# Substitutions in a nanobody against an Enteroscipio rubneri histidine kinase

Target, a histidine kinase from Enteroscipio rubneri (possibly a single domain): MELYERLAIKFLDDRHVEALLRRIEAGDSEAAYREAHSLKGVAGNLSFSALYRQASALSDALCAGDLGSARALMPQLLRVYDDVVSMLEPCRQGERSSDALVRDAEQRAEDDRRHRLSSERIGA

Starting nanobody binder, numbered sequentially along the chain: DVQLQASGGGSVQAGGSLRLSCVASQNISNFILMGWYRQVPGSQRERVALISVTEASYAGSVEGRFTISRDNAKNSIYLQMNNLKPEDSAVYYCRALSGYIYWGQGTQVTVSS

Here is the predicted structure of the unmutated complex.
Amino acid sequence: MELYERLAIKFLDDRHVEALLRRIEAGDSEAAYREAHSLKGVAGNLSFSALYRQASALSDALCAGDLGSARALMPQLLRVYDDVVSMLEPCRQGERSSDALVRDAEQRAEDDRRHRLSSERIGA
Amino acid sequence: DVQLQASGGGSVQAGGSLRLSCVASQNISNFILMGWYRQVPGSQRERVALISVTEASYAGSVEGRFTISRDNAKNSIYLQMNNLKPEDSAVYYCRALSGYIYWGQGTQVTVSS
Repeated sequence: MELYERLAIKFLDDRHVEALLRRIEAGDSEAAYREAHSLKGVAGNLSFSALYRQASALSDALCAGDLGSARALMPQLLRVYDDVVSMLEPCRQGERSSDALVRDAEQRAEDDRRHRLSSERIGA
Repeated sequence: DVQLQASGGGSVQAGGSLRLSCVASQNISNFILMGWYRQVPGSQRERVALISVTEASYAGSVEGRFTISRDNAKNSIYLQMNNLKPEDSAVYYCRALSGYIYWGQGTQVTVSS
């Protein structure tokens, strides 16, 4: 199992999206902001570009205390999160027979690291 | 393990309605997302609708016609499908997400012209 793929697969255990949903439901923009900000960091580090953009937009709205704008962004966040999980879950199921996954993960990690460095320079 | 039981499929004429049900073997508040996918033979499953605790999201082709809902007390989600079209014919699958992806058995929806 390639290092990047192992780190990316651990995102399936990430609970920031769940916590974010609950904090927005509760009307707690400060707690929701912390969850969106953490999610942004994780997505950036793993080069999940679409998730990063959604988490960034949510983080900005929640930092301003704008729960209305944050709620309007939630349908797209759900779709993007579901896409990421759908991409990763087959990789975890294939862990027992991992030869093809090792080859793909080595290439993906190189591409994703390059992309992440570009994103961090912009978002830092 | 999580089991999802989908039901409510059937045959209906275009313009008709059906309501799908999906019952989970555990408390659905344990899932981050639940939803419905559909599949026509020879094609990939496509996302139809998603629901979280408070938010729903729909594929553009079904928005305004389909409504997803949840009932925590019955450990169920539902898909109300109105104004059905022949292109909605597919096997519909319930899906749940909590760090793992769980799929139910499909239920067939057939919409005739």

All structures and binding effects here are computed predictions, and experiments might show otherwise.

## 1. R95→Y

R95→Y leaves the nanobody a much weaker predicted binder. In the parent, here the starting design, CDR3 residue R95 forms a salt bridge with target D82 and a hydrogen bond with target S86. The mutant cannot be placed reliably on the target, plausibly because a neutral ring cannot replace arginine's charged, hydrogen-bonding tip. The parent is kept.

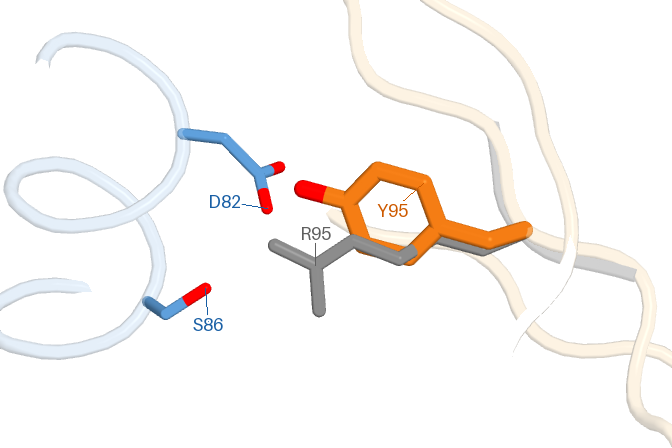
R95→Y laid onto the parent's pose near target D82 and S86, with the old side chain gray, the new one orange and target residues blue. In every panel, a dashed line is a polar contact in that particular model; the description keeps to bonds found in a majority of the models.

## 2. I101→R

With I101→R, predicted binding to the target goes down sharply. I101, in CDR3, rests against target V85 and E89. Arginine could in principle pair with the glutamate, but no dependable pose emerges, suggesting that nonpolar contact with the valine matters more. The parent stands.

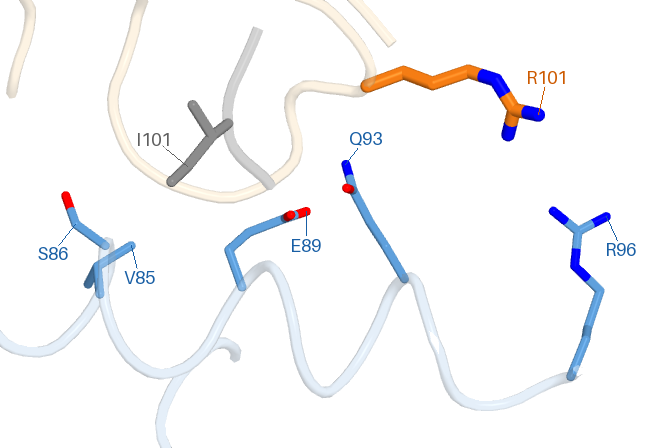
I101→R laid onto the parent's pose, with target V85, E89 and R96.

## 3. S57→A + G99→S + I101→K

After S57→A + G99→S + I101→K, the complex is expected to form far less readily. Alanine removes the CDR2 hydroxyl that bonds to target R79 and the backbone of P75. In CDR3, serine replaces a glycine whose backbone bonds to target R92, and lysine again puts a charge beside target V85. The mutant's pose is uncertain and the effects cannot be separated, although the loss resembles that with I101→R. None is retained.

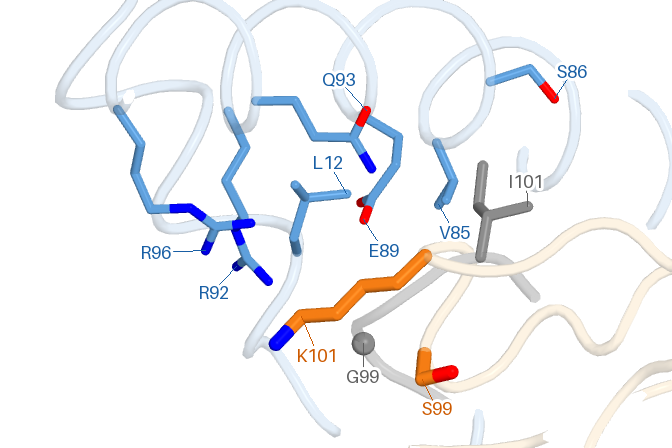
I101→K and G99→S, with target L12, V85, E89 and R92.

## 4. I32→V + G99→S

I32→V + G99→S makes the nanobody a stronger predicted binder. In CDR1, the shorter valine still meets target E18 and Y81 but releases R15. S99 keeps the backbone bond to target R92 and adds hydrogen bonds to D13 and R15, while binder S98 loses its backbone bond to R15. The new hydroxyl is a plausible source of the gain, though neither substitution is tested alone. This mutant becomes the parent.

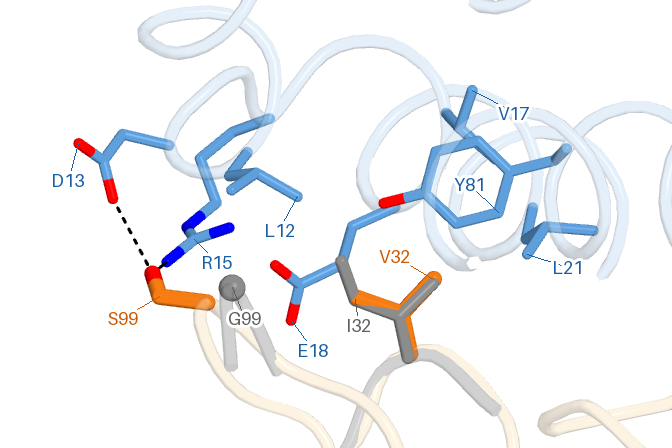
I32→V and G99→S, with target D13, R15, E18 and Y81.

## 5. R95→L + S98→T

With R95→L + S98→T, computed binding falls steeply. Leucine can neither pair with target D82 nor bond to S86, whereas S98 only grazes target L12 and R15. No reliable pose is found. Losing the arginine is the likelier cause, given mutant 1, and the parent is unchanged.

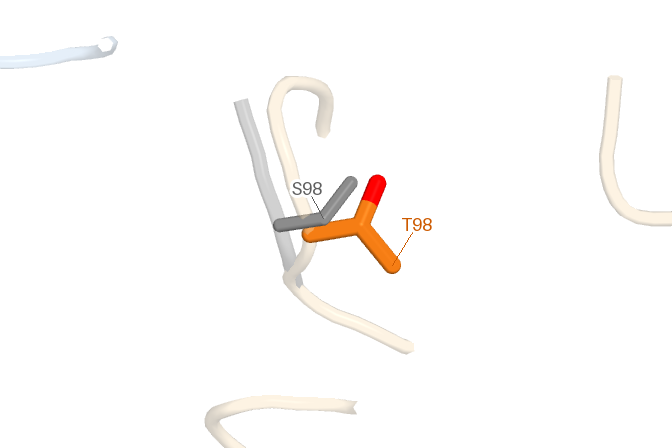
S98→T laid onto the parent's pose, with no target residue near enough to be drawn.

## 6. S57→Y

If the binder undergoes S57→Y, the complex is predicted to form about as readily. Serine's hydrogen bonds to target R79 and the P75 backbone give way to a ring lying against both residues. Added contact surface may offset the lost bonds, so serine does not appear essential. The parent keeps S57.

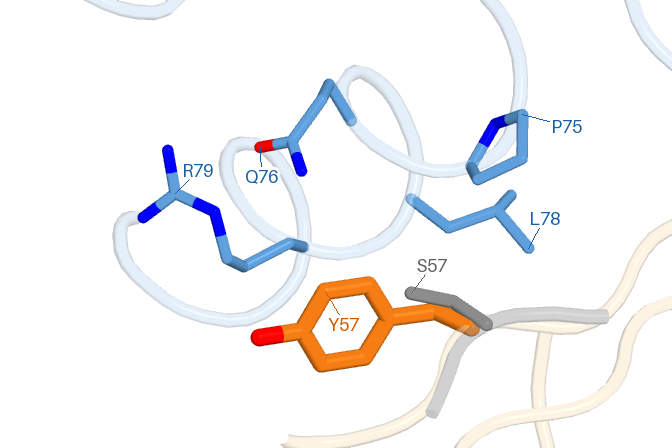
S57→Y, with target P75, L78 and R79.

## 7. V53→L + T54→D + E55→I

V53→L + T54→D + E55→I yields a stronger binder in the prediction. Within CDR2, L53 extends valine's contacts with target L21 and E25 to R22. Position 54, formerly against target E25, now forms a salt bridge with R71, though its negative charge lies near E25. Where glutamate met only target M74, I55 also reaches P75 and L78, a nonpolar patch well suited to isoleucine. Any of these may contribute, and all three are carried forward.

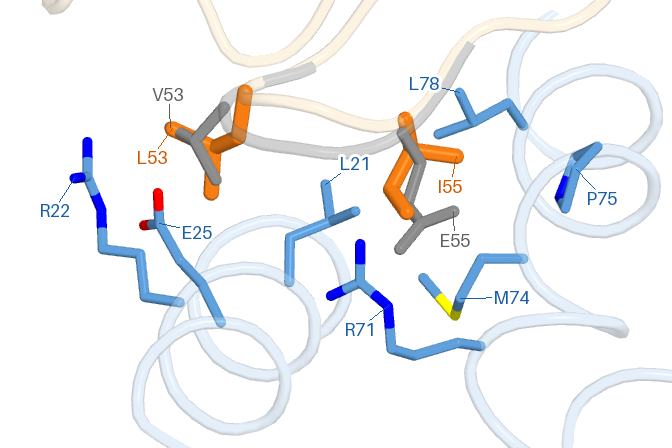
E55→I and V53→L, with target L21, R22, E25, M74, P75 and L78.

## 8. Y58→F + L97→M

With Y58→F + L97→M, predicted binding stays put. Either ring at CDR2 position 58 merely brushes target R79, and methionine in CDR3 covers target Y81 and V85 as leucine does. Both substitutions appear to preserve the relevant chemistry, and neither is adopted.

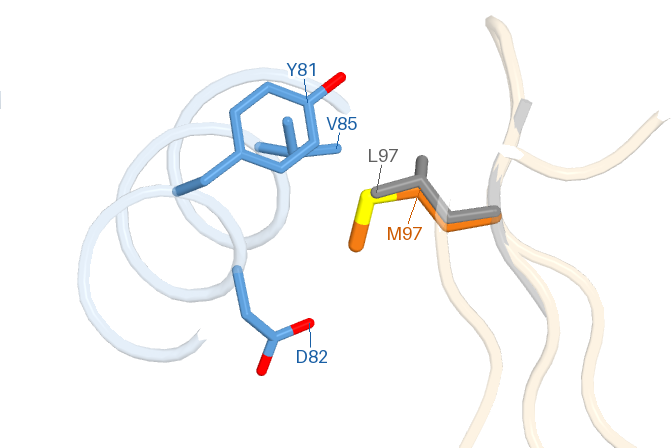
L97→M, with target Y81, D82 and V85.

## 9. L33→M

Following L33→M, the complex is expected to form about as readily as the parent's. Both side chains at this CDR1 position lie against target L78 and D82, consistent with a site that accepts hydrophobic residues of similar size. L33 stays.

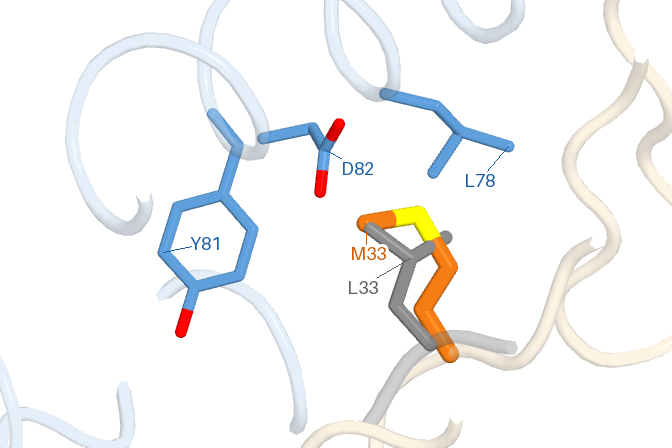
L33→M, with target L78, Y81 and D82.

## 10. S52→G

S52→G leaves the nanobody a stronger predicted binder. The CDR2 serine sits against target L21 and L78, which glycine hardly reaches. However, binder L33 regains a contact with target Y81, and binder D54 comes to rest against target E25. Removing a polar group from between leucines, or freeing the backbone, may let neighboring residues settle better. This mutant is the new parent.

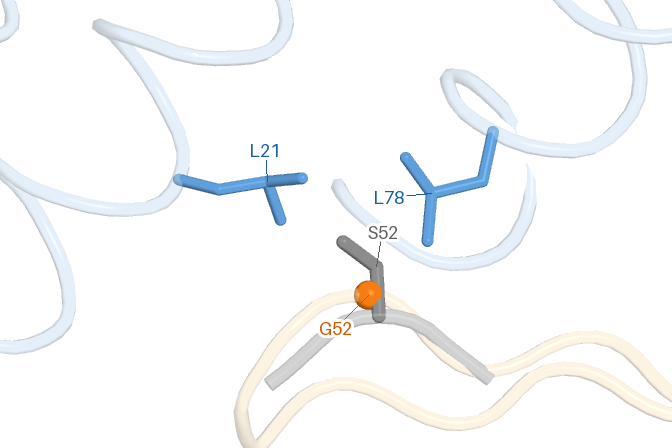
S52→G, with target L21 and L78.

## 11. S99→R

If S99→R is made, modelled binding holds roughly level. Arginine trades serine's hydrogen bonds to target D13 and R15 for a salt bridge with D13, and the backbone bond to R92 persists. Its charge also approaches target R15, so attraction and repulsion may cancel. S99 is retained.

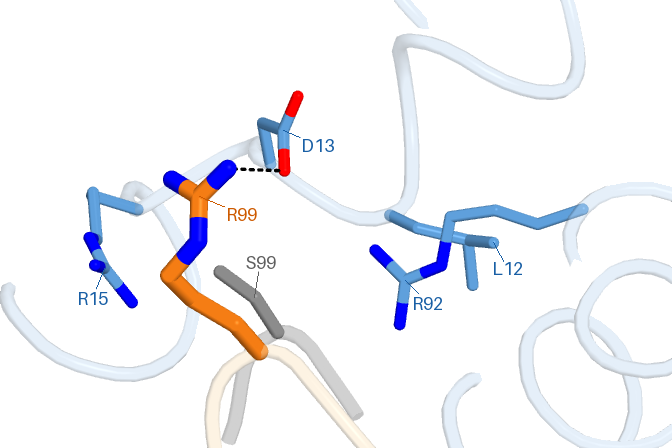
S99→R, with target D13, R15 and R92.

## 12. G52→F + Y58→R + R95→N

With G52→F + Y58→R + R95→N, the complex is predicted to form much less readily. F52 fills glycine's gap, touching target E18, L21, R22 and L78, but binder L53 loses target L21 and binder D54 loses its salt bridge to R71. R58 gives up a marginal contact with target R79, and N95 holds neither D82 nor S86. Both crowding in CDR2 and the loss of R95 are plausible causes. The parent is kept.

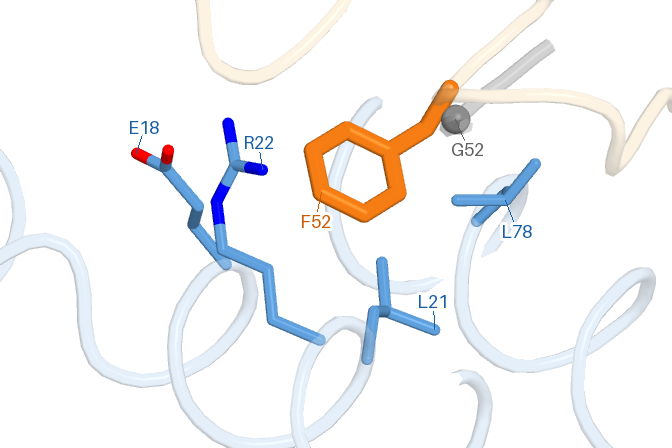
G52→F, with target E18, L21, R22 and L78.

## 13. I55→V + R95→D + S98→I

I55→V + R95→D + S98→I gives a far weaker predicted binder. Valine shortens a side chain spanning target L21, M74, P75 and L78, and isoleucine replaces a serine that scarcely meets target L12. Aspartate reverses the charge facing target D82, probably the most damaging change, although the pose is too uncertain to confirm this. All three are discarded.

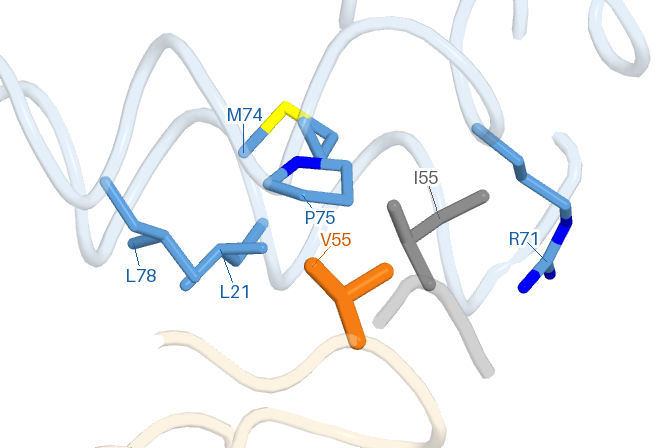
I55→V, with target L21, M74, P75 and L78.

## 14. L53→N

With L53→N, predicted binding is essentially unchanged. Leucine lies against target L21, R22 and E25. Asparagine loses R22 but hydrogen-bonds to E25 and the L21 backbone, so this partly polar site seems to accept either kind of contact. The parent keeps L53.

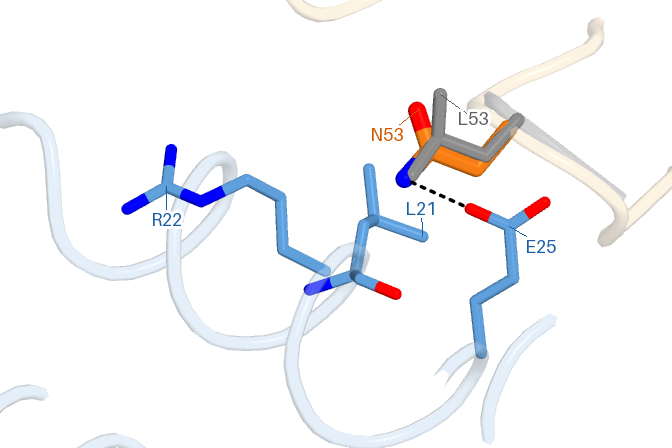
L53→N, with target L21, R22 and E25.

## 15. L33→D + I55→W + R95→K

After L33→D + I55→W + R95→K, the modelled complex forms far less readily. D33 abandons target L78 and Y81 and brings a negative charge near D82. W55 retains target P75 and L78 but loses L21 and M74. K95 preserves the salt bridge to target D82 without the bond to S86. The binder shifts, and its L50 leaves target L78. Disruption of the hydrophobic center may explain the loss, but no substitution is isolated. The parent stands.

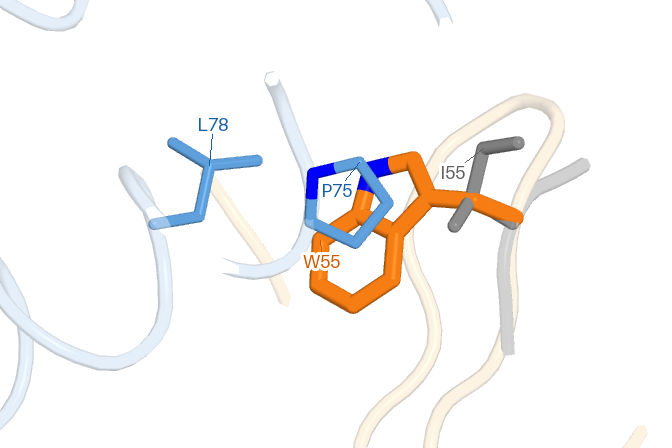
I55→W, with the parent laid onto the new pose, beside target P75 and L78.

## 16. S29→A

S29→A leaves an equally good binder, as far as the prediction can tell. In this parent, the CDR1 serine only skims target E18, and alanine similarly skims E18 and R22. The hydroxyl apparently contributes little, and the substitution is not adopted.

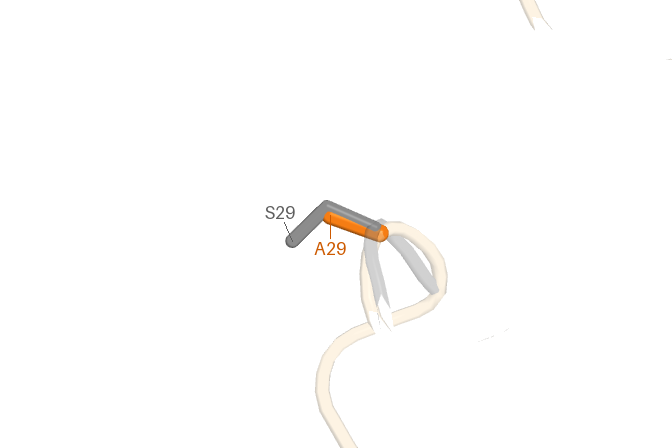
S29→A, with no target residue close enough to be drawn.

## 17. V32→M + D54→H

With V32→M + D54→H, computed binding goes down. Methionine adds target V17 and Y81 to valine's contact with E18. Histidine replaces the charge repulsion at target E25 with a hydrogen bond but forfeits the salt bridge to R71. Binder L53 also loses target E25, and binder S99 its bond to target D13. These losses may outweigh the gains, though either substitution could be responsible. The parent is unchanged.

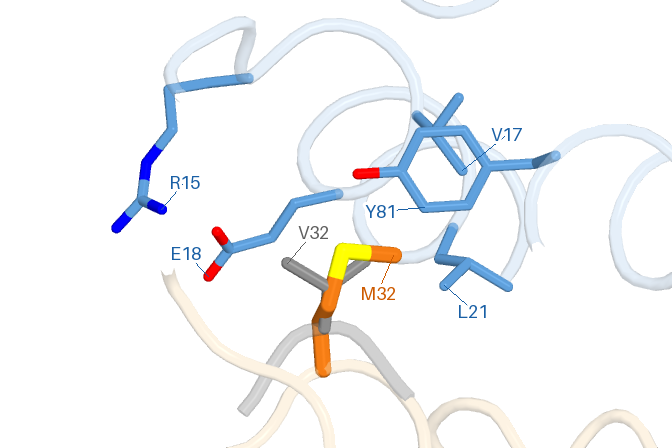
V32→M, with target V17, E18 and Y81.

## 18. L33→A + I55→F + S57→K

If the binder undergoes L33→A + I55→F + S57→K, the complex is expected to form much less readily. A33 no longer reaches target L78 or Y81, and F55 loses L21 and M74. K57 still touches target P75 but lacks serine's hydrogen bonds. The binder moves, pulling its framework R47 and CDR2 L50 out of their snug contact with target R79. As in mutant 15, losing L33 while enlarging position 55 may unseat the interface. None is kept.

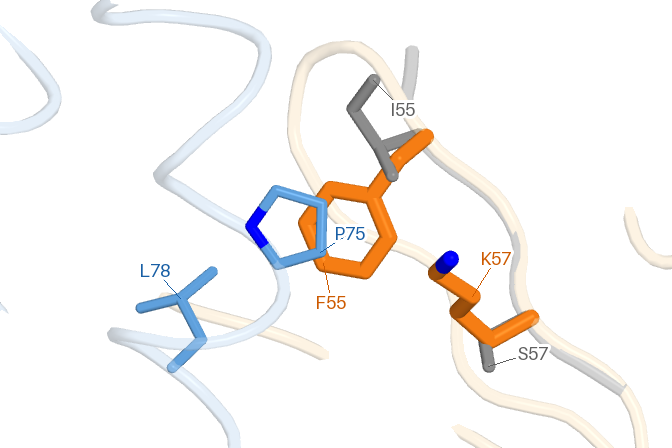
I55→F and S57→K, with the parent laid onto the new pose, beside target P75 and L78.

## 19. S29→Y + G52→Y + S99→L

S29→Y + G52→Y + S99→L makes the nanobody a much weaker predicted binder. Y29 finds no lasting contact, and L99 keeps the backbone bond to target R92 but cannot bond to D13 or R15. Y52 reaches target E18, L21 and L78, while binder L53 loses target L21 and R22 and binder L33 loses target Y81. As in mutant 12, a ring at 52 may displace its neighbors, though its effect is not isolated. The parent is retained.

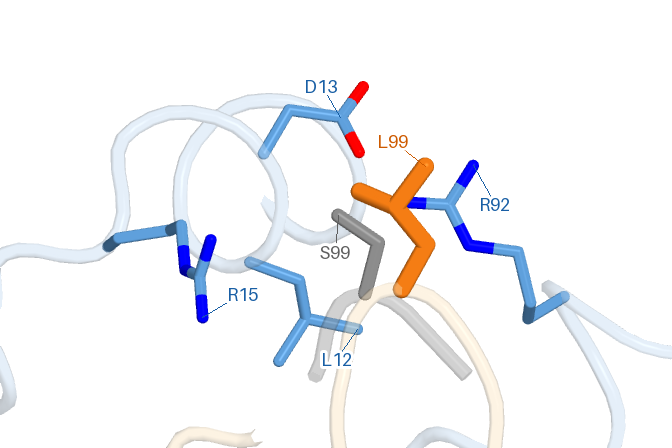
S99→L, with target D13, R15 and R92.

## Final design and the target's preferences

The best design is mutant 10, carrying I32→V + S52→G + V53→L + T54→D + E55→I + G99→S. It is predicted to bind far better than the starting nanobody, with a confidently modelled interface.

Final sequence: DVQLQASGGGSVQAGGSLRLSCVASQNISNFVLMGWYRQVPGSQRERVALIGLDIASYAGSVEGRFTISRDNAKNSIYLQMNNLKPEDSAVYYCRALSSYIYWGQGTQVTVSS

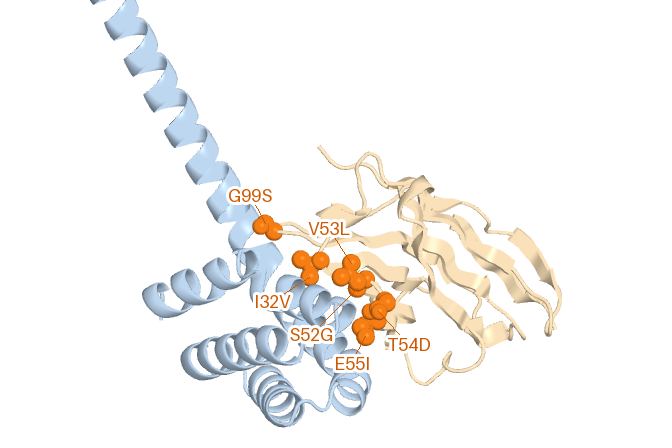
The final complex, with the target pale blue, the binder pale orange and side chains differing from the start as orange spheres.

The predictions favor a binder that meets the acidic part of these helices with arginine. Binder R95 engages target D82 and S86, and every mutant replacing it fares far worse, although only tyrosine is tested alone. Framework Y37 and R47, never varied, also engage target D82, with R47 reaching D83.

Around target L21, M74, P75, L78, Y81 and V85, the predictions favor medium-sized aliphatic side chains at binder positions 33, 50, 55, 97 and 101. Methionine serves equally at 33 and 97, while glycine is preferred to serine at 52. At the edges, the best design offers aspartate at 54 to target R71 and serine at 99 to target D13 and R15, each introduced alongside other substitutions. Binder positions 29, 53 and 57 tolerate some variation.

The predictions disfavor losing R95 or placing a positive charge at 101. With less certainty, since these occur only in combinations, they also disfavor aromatic rings at 52 or 55 and a small or acidic residue at 33.